Scientist: Which surface of the target does this binder cover?

Colleague: The target is a GyrI-like domain-containing protein from Bacteroidales, and the binder, a 64-residue miniprotein, covers a helical stretch, the loop after it and some neighbouring strand and loop residues. All structures and binding changes here come from computation, not measurement.

Scientist: The target sequence is MNKKIEIKEMPAMNLVYCRHMGDFSKIGEAYGKLMQWAGPRGLLNHPYLKTVTVYHDDPNVTKIENVRQSACITVDNPVKTEGEFGNLTIPAGKYVVGSFEIDATQFTDSWNSVCVWLSESGYQPDDRNSYELYHNNHEEHPEKKFILDICIPVKPM

The starting binder is SDEELYEAWLEKVKERVKEVREDPNLSVEFRPFGGFIQVVEVSDNGEEFVLAILEPDVFERLFG

Backbone model:
């Protein structure tokens, strides 16, 4: 098993996002718009910048491929935004966190395994956003795999 | 417009890469970054500064 699922305290994050509605396979277009918007604004210069995909529908109720998403990058502080761009703060707190090394075809199964684990854990989902936090540039991986955390906010039963 | 701002910024990135390549204390690296290409200025002390994160077609236009 090359995954680990556990309850963890996760830090708060300040994010700038590009709104993405609909098809999960097109999130790359939202990231493209975000990079084009962010570059001239000096938001891309930090080498420890993280990309984060934030989910706006409950993955326990909605199939992962139909869940609405936002393409996000981390920022130190909220910034002025307009139109399809905005600020989003992910609060610190408890999350079920699944750590994975997977290819593009394994995302749905990975989300489902985190959801199954959560259903057996004695915790319930909280009313905060779920997210994917990416740790690598998958294009640099020998097998083109993503190293990421799948994070679902939780509260005690 | 945001399009004009982006194009003007791309010219600044292109010019900075040229300056970096002419400076013996600096180098430029092009790194995959998701579906994008990260343009990184690296100092001889190992400090890094990300100049841009570009879509592949934009990268090819600037540096191909």
């Amino acid at each position: 098993m090359n995954k680990k699922i556990e309850i963890k305290e996760m830090p708060a994050m300040n994010l700038v996002y590009c709104r993405h509605m609909g098809d999960f396979s097109k999130i790359g277009e939202a990231y493209g718009k975000l990079m084009q918007w962010a570059g001239p604004r000096g938001l891309l210069n930090h080498p420890y910048l993280k990309t984060v995909t934030v989910y706006h529908d409950d993955p326990n109720v909605t199939k992962i491929e139909n869940v609405r998403q936002s393409a996000c990058i981390t920022v130190d502080n909220p910034v002025k935004t307009e139109g399809e761009f905005g600020n989003l703060t992910i609060p610190a707190g408890k999350y079920v966190v699944g750590s994975f090394e997977i290819d593009a075809t394994q995302f749905t199964d990975s989300w489902n395994s985190v959801c199954v684990w959560l259903s057996e854990s004695g915790y319930q989902p909280d009313d905060r956003n779920s997210y994917e936090l990416y740790h690598n540039n998958h294009e640099e991986h020998p097998e083109k795999k993503f190293i990421l955390d799948i994070c679902i906010p939780v509260k005690p039963m | 417009s945001d399009e004009e701002l982006y194009e003007a910024w791309l010219e600044k990135v292109k010019e900075r890469v040229k300056e970096v390549r002419e400076d013996p204390n600096l180098s430029v690296e092009f790194r995959p970054f998701g579906g994008f290409i990260q343009v990184v200025e690296v100092s001889d002390n190992g400090e890094e500064f990300v100049l841009a994160i570009l879509e592949p077609d934009v990268f090819e236009r600037l540096f191909g």

The first trial is V50S. Does the variant or the starting design bind more strongly?

Colleague: The variant, by prediction, so it is carried forward. Binder V50, in the third strand, rests against target L44, N45 and P47. Serine keeps the backbone hydrogen bonds to N45 and adds a bond to the L44 backbone. A small hydroxyl probably suits this loop's available backbone groups.

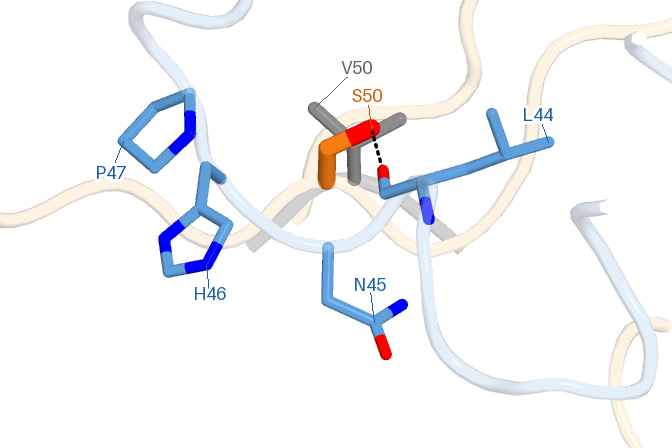
V50S beside target L44, N45, H46 and P47, with the old side chain gray, the new orange and the target's residues blue. Here and below, any dashes link polar atoms that lie close in one sampled model; the text goes by what most predictions agree on, which may be fewer bonds.

Scientist: Would W9N make a stronger or weaker candidate?

Colleague: Far weaker, the predictions say. Binder W9, in the first helix, lies over target G39 and P40 and hydrogen-bonds to the G39 backbone. With asparagine, no reliable placement emerges, perhaps because a small amide cannot replace that broad ring.

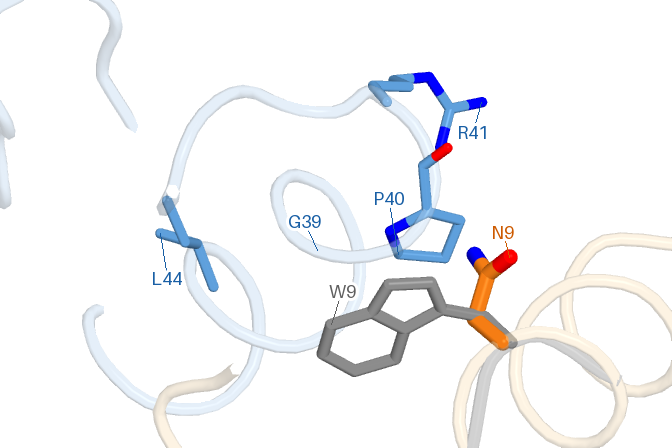
W9N, laid onto the earlier pose, near target G39, P40, R41 and L44.

Scientist: Does F36L do anything to binding?

Colleague: Yes, it is predicted to weaken it. Binder F36, in the second strand, spans target Y31, G32 and M35, while leucine reaches only M35. Binder F33 also loses target L49, and binder S50 loses a backbone bond to target N45. The flat ring may help seat its neighbours.

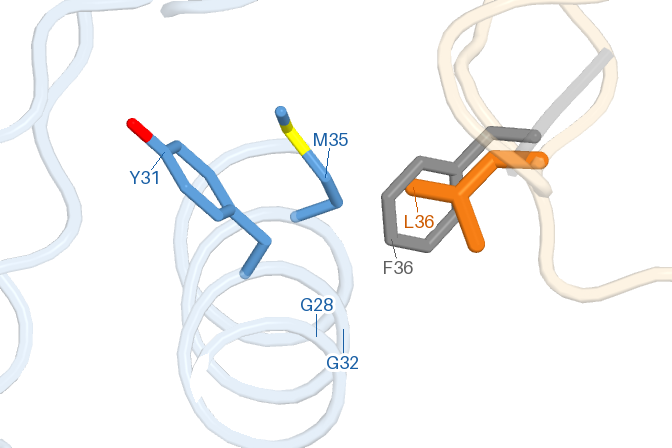
F36L with target G28, Y31, G32 and M35.

Scientist: How does I53F rank against the best design so far?

Colleague: Far lower in predicted binding. Binder I53, in the third strand, nestles among target M35, L44 and L49. Phenylalanine loses L49 and the pose shifts. Despite new contacts with target E139 and E140, binder F33 and F36 lose hydrophobic partners, suggesting the ring is too bulky.

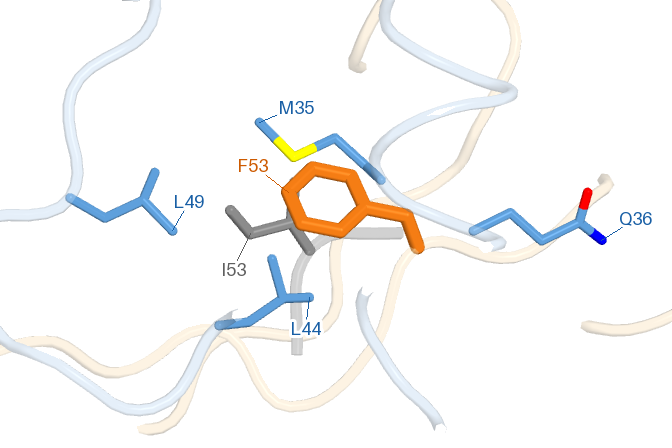
I53F among target M35, Q36, L44 and L49.

Scientist: Is G34N a stronger or weaker candidate?

Colleague: Stronger, as modelled, and it joins S50 in the best design so far. Binder G34, in a loop, offers only a backbone hydrogen bond to target N137. Asparagine keeps that and adds one to target T51, which plausibly explains the gain.

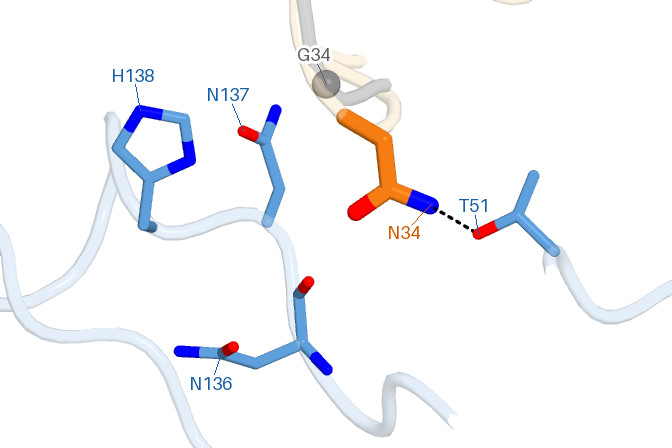
G34N near target T51, N136, N137 and H138.

Scientist: Does Y6K affect binding?

Colleague: Yes, predicted binding falls sharply. Binder Y6, in the first helix, leans against target Q36 and P40. With lysine, the binder has no dependable pose. A flexible, charged chain is probably a poor substitute for a ring against proline.

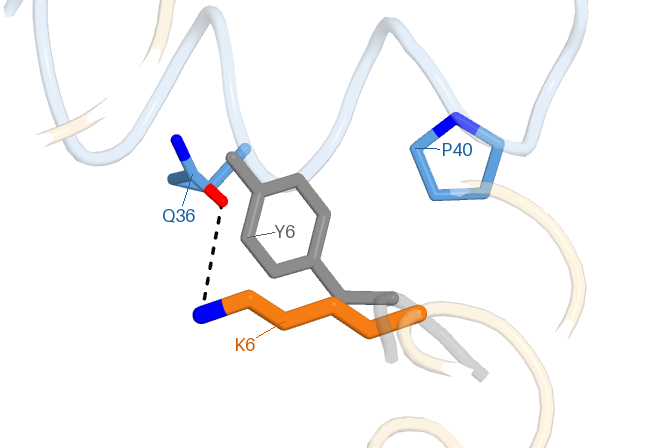
Y6K beside target Q36 and P40.

Scientist: Which binds more strongly, F49S or the best design so far?

Colleague: The best design so far, by a wide predicted margin. Binder F49, in the third strand, covers target N45, whereas serine makes no lasting contact. The ring may shelter the neighbouring hydrogen bonds or support the binder's fold.

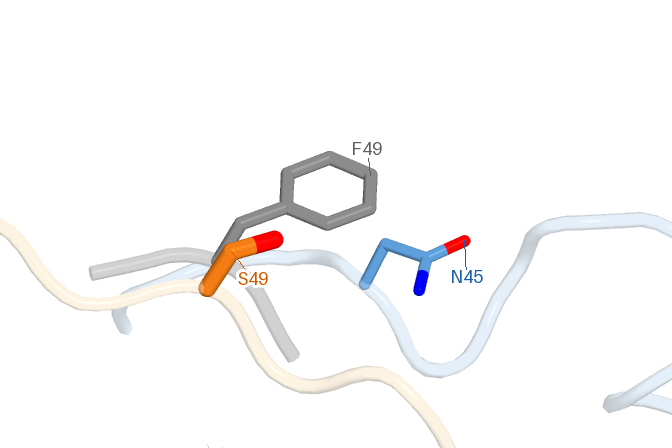
F49S next to target N45.

Scientist: Would F33M be stronger or weaker?

Colleague: Neither; the predictions are about equal, so phenylalanine stays. Binder F33, in the first strand, touches target L49 and T51. Methionine keeps only L49, so an aromatic ring seems dispensable here.

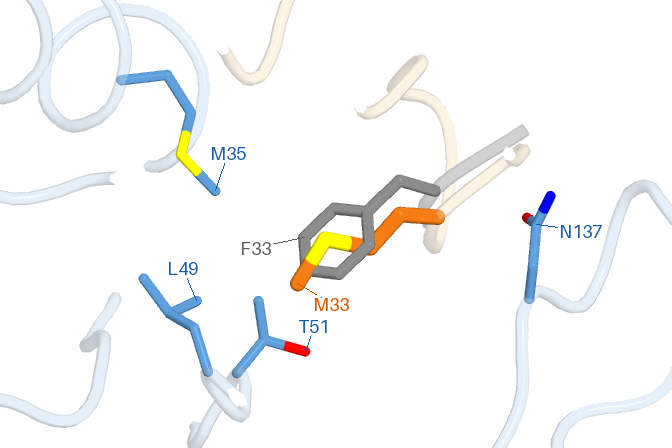
F33M with target M35, L49, T51 and N137.

Scientist: Does E55P change binding?

Colleague: Yes, it weakens it in the predictions. Binder E55, in a loop, hydrogen-bonds to target Q36. Proline has no side-chain group to form that bond and makes no consistent contact.

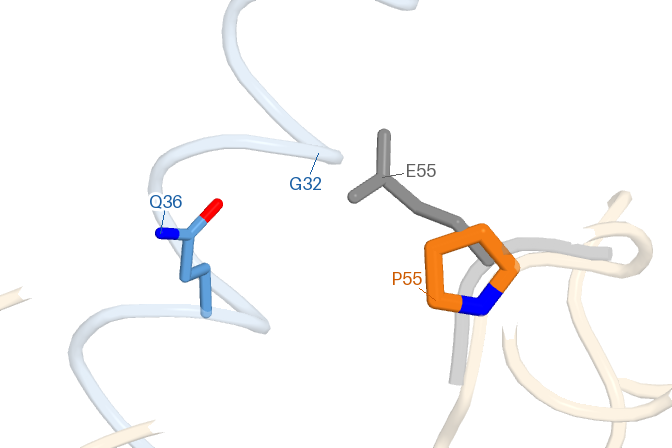
E55P near target G32 and Q36.

Scientist: Where does L5G rank against the best design so far?

Colleague: Below it in expected binding. Binder L5, in the first helix, sits against target P40, which glycine only grazes. Glycine may also loosen the helix carrying binder Y6 and W9.

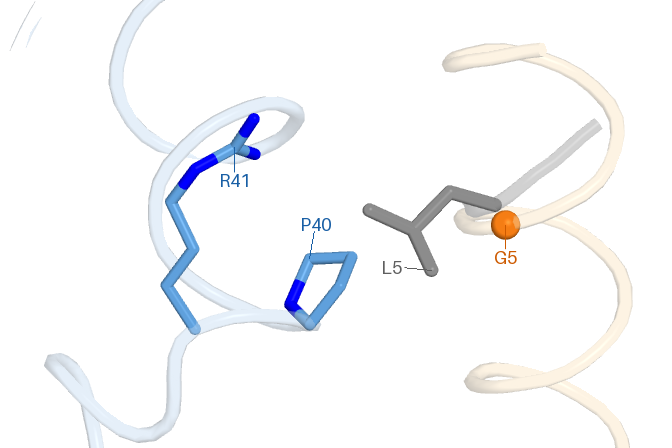
L5G beside target P40 and R41.

Scientist: With binder N34 present, is F36L a stronger or weaker candidate?

Colleague: Much weaker, by prediction. Of the phenylalanine's target partners, Y31, G32 and M35, leucine retains only G32. Binder F33 picks up M35, but binder N34 loses its backbone bond to target N137. Again, leucine seems unable to cover the patch.

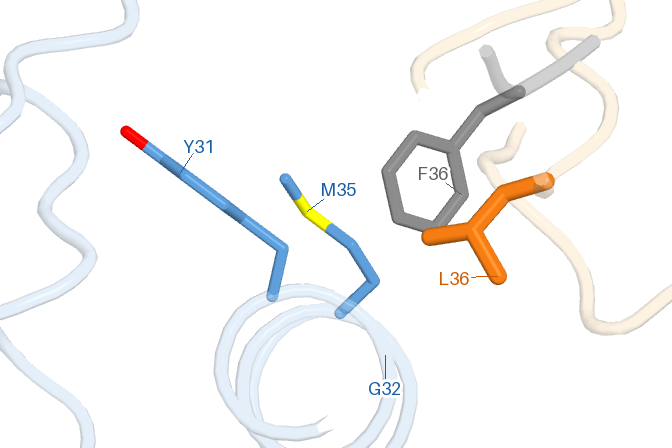
F36L against target Y31, G32 and M35.

Scientist: Does W9R do anything to binding?

Colleague: Yes, it greatly weakens predicted binding. Tryptophan's hold on target G39 and P40 gives way to an uncertain pose. Arginine, like asparagine, can donate hydrogen bonds, so the ring's shape and hydrophobic face probably matter.

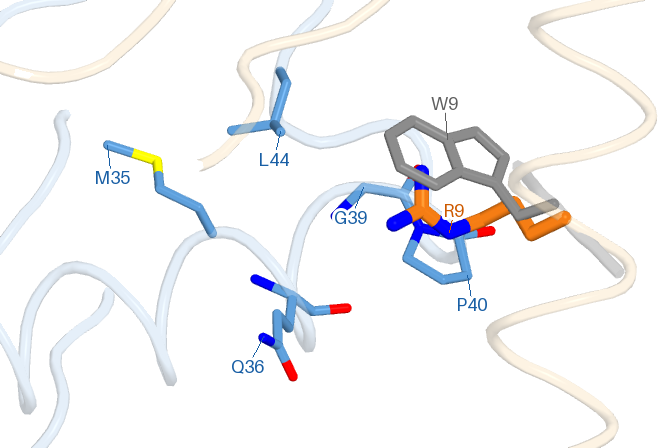
W9R, laid onto the earlier pose, near target M35, Q36, G39, P40 and L44.

Scientist: Which ranks higher, N34T or the best design so far?

Colleague: The best design so far is predicted to bind more strongly. Threonine touches target Y134 but gives up asparagine's hydrogen bonds to target T51 and N137. Its shorter, branched side chain may lack the right geometry.

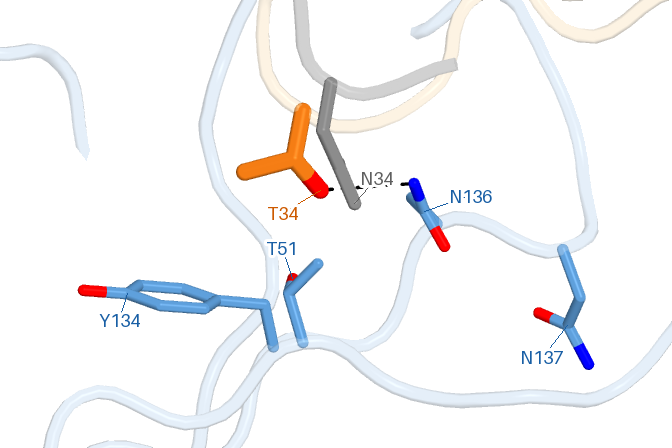
N34T with target T51, Y134, N136 and N137.

Scientist: Would E55H be a stronger or weaker candidate?

Colleague: Weaker, as computed. Histidine loses glutamate's hydrogen bond to target Q36 and finds no stable partner. Proline loses it too, which suggests that this bond contributes.

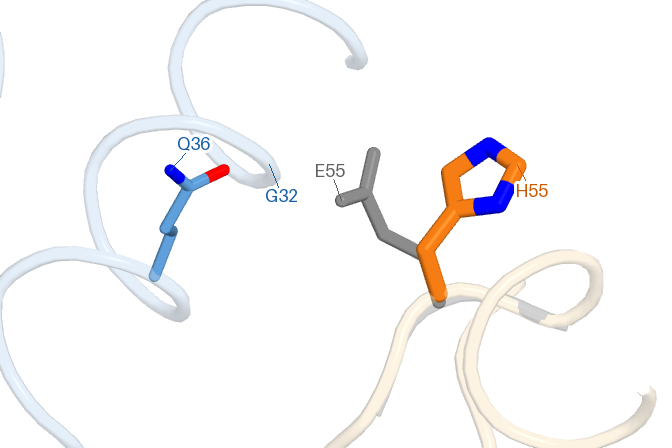
E55H near target G32 and Q36.

Scientist: Does F33L affect binding?

Colleague: Yes, it is predicted to strengthen it, and it is carried forward. Leucine keeps target T51 and trades L49 for Y134, H135 and N136. Binder P32 gains backbone bonds to target N136 and N137 while leaving E140, and binder N34 swaps its N137 bond for contact with Y134. Leucine's compact branching may let this strand settle in a way phenylalanine and methionine do not.

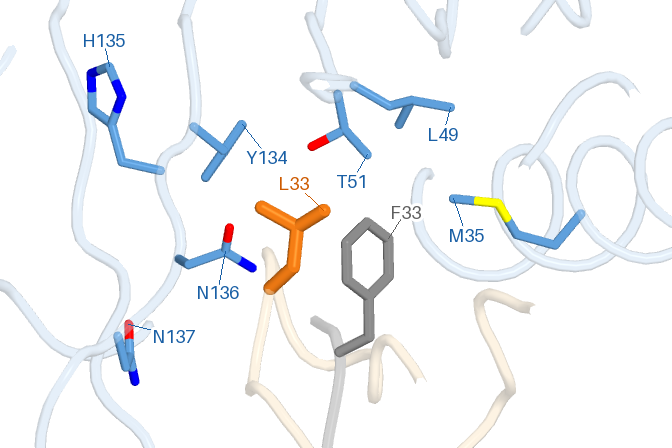
F33L among target M35, L49, T51, Y134, H135, N136 and N137.

Scientist: How does Q38N rank against the best design so far?

Colleague: Far behind in predicted binding. Binder Q38, in the second strand, hydrogen-bonds to target N136. With asparagine, the binder's placement becomes unreliable. The same amide on a shorter chain may fall short, though one bond hardly explains so large a drop.

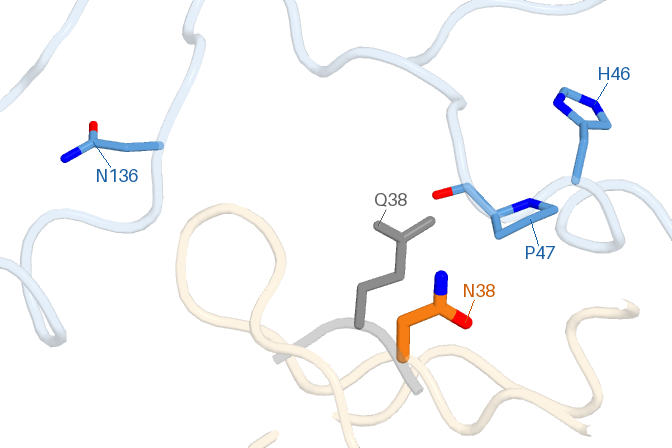
Q38N with target H46, P47 and N136.

Scientist: Is R31H a stronger or weaker candidate?

Colleague: Considerably weaker, according to the predictions. Binder R31, in the first strand, lies along target N136, but histidine holds no contact. Binder P32 loses its backbone bonds to target N136 and N137, and binder L33 loses target Y134. New contacts from binder P32 and G35 apparently cannot compensate. Arginine's long chain may steady this strand.

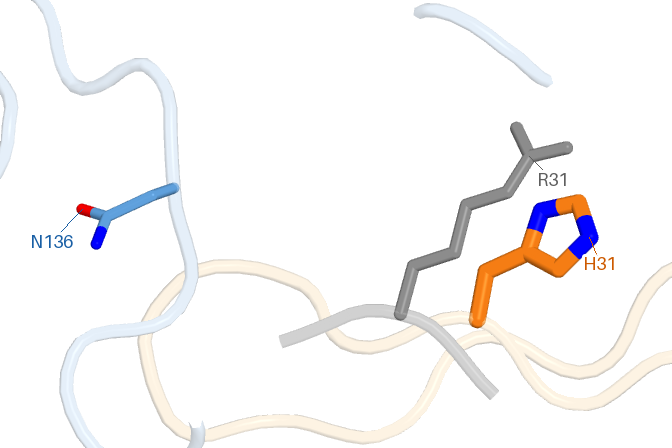
R31H beside target N136.

Scientist: With binder L33 in place, does F36L alter binding?

Colleague: Yes, modelled binding drops steeply. Leucine keeps target M35 but loses Y31 and G32, and binder P32 loses its backbone bond to target N136. In every background tried, leucine covers less of this helix.

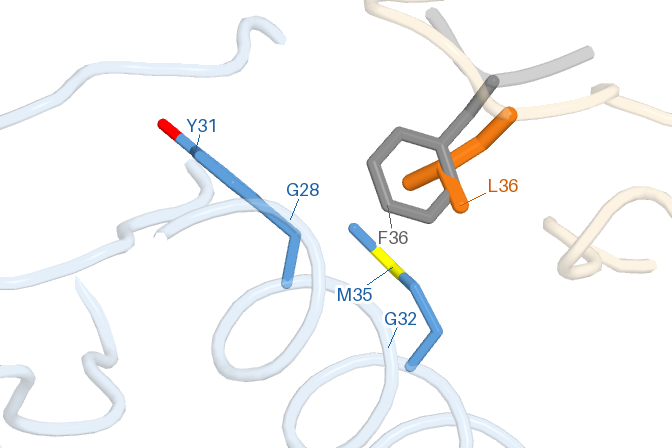
F36L with target G28, Y31, G32 and M35.

Scientist: Which design is best overall?

Colleague: The one combining V50S, G34N and F33L. It is predicted to bind far better than the start, with a confidently modelled interface.

Its sequence is SDEELYEAWLEKVKERVKEVREDPNLSVEFRPLNGFIQVVEVSDNGEEFSLAILEPDVFERLFG

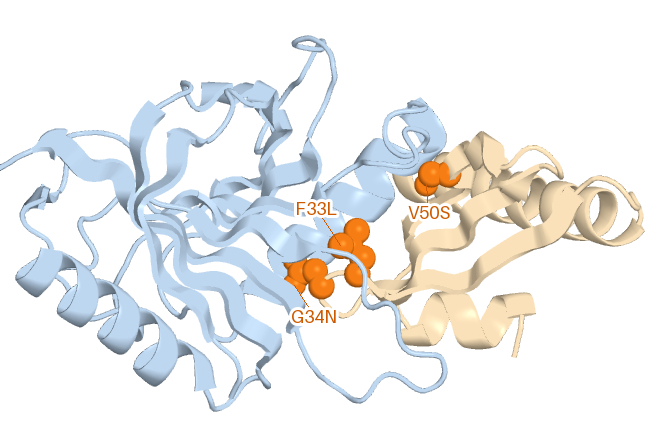
The whole final complex, with the target pale blue, the binder pale orange and the side chains that differ from the start as orange spheres.

Scientist: So what does this target want from a binder?

Colleague: The predictions favor aromatic rings against its helical surface: binder Y6 on target Q36 and P40, binder W9 on target G39 and P40, and binder F36 across target Y31, G32 and M35. Binder F49 similarly covers target N45. Branched aliphatic side chains suit binder position 53, among target M35, L44 and L49, and position 33, by target T51 and Y134. Binder position 5 prefers leucine to glycine.

Around these, they favor polar groups of the right length: binder S50 for the target's L44 backbone, binder N34 for target T51, binder Q38 and R31 for target N136, and binder E55 for target Q36. They argue against replacing the rings at binder positions 6, 9, 36 and 49 with smaller or charged side chains, crowding position 53, or shortening the side chains that reach the target's polar groups.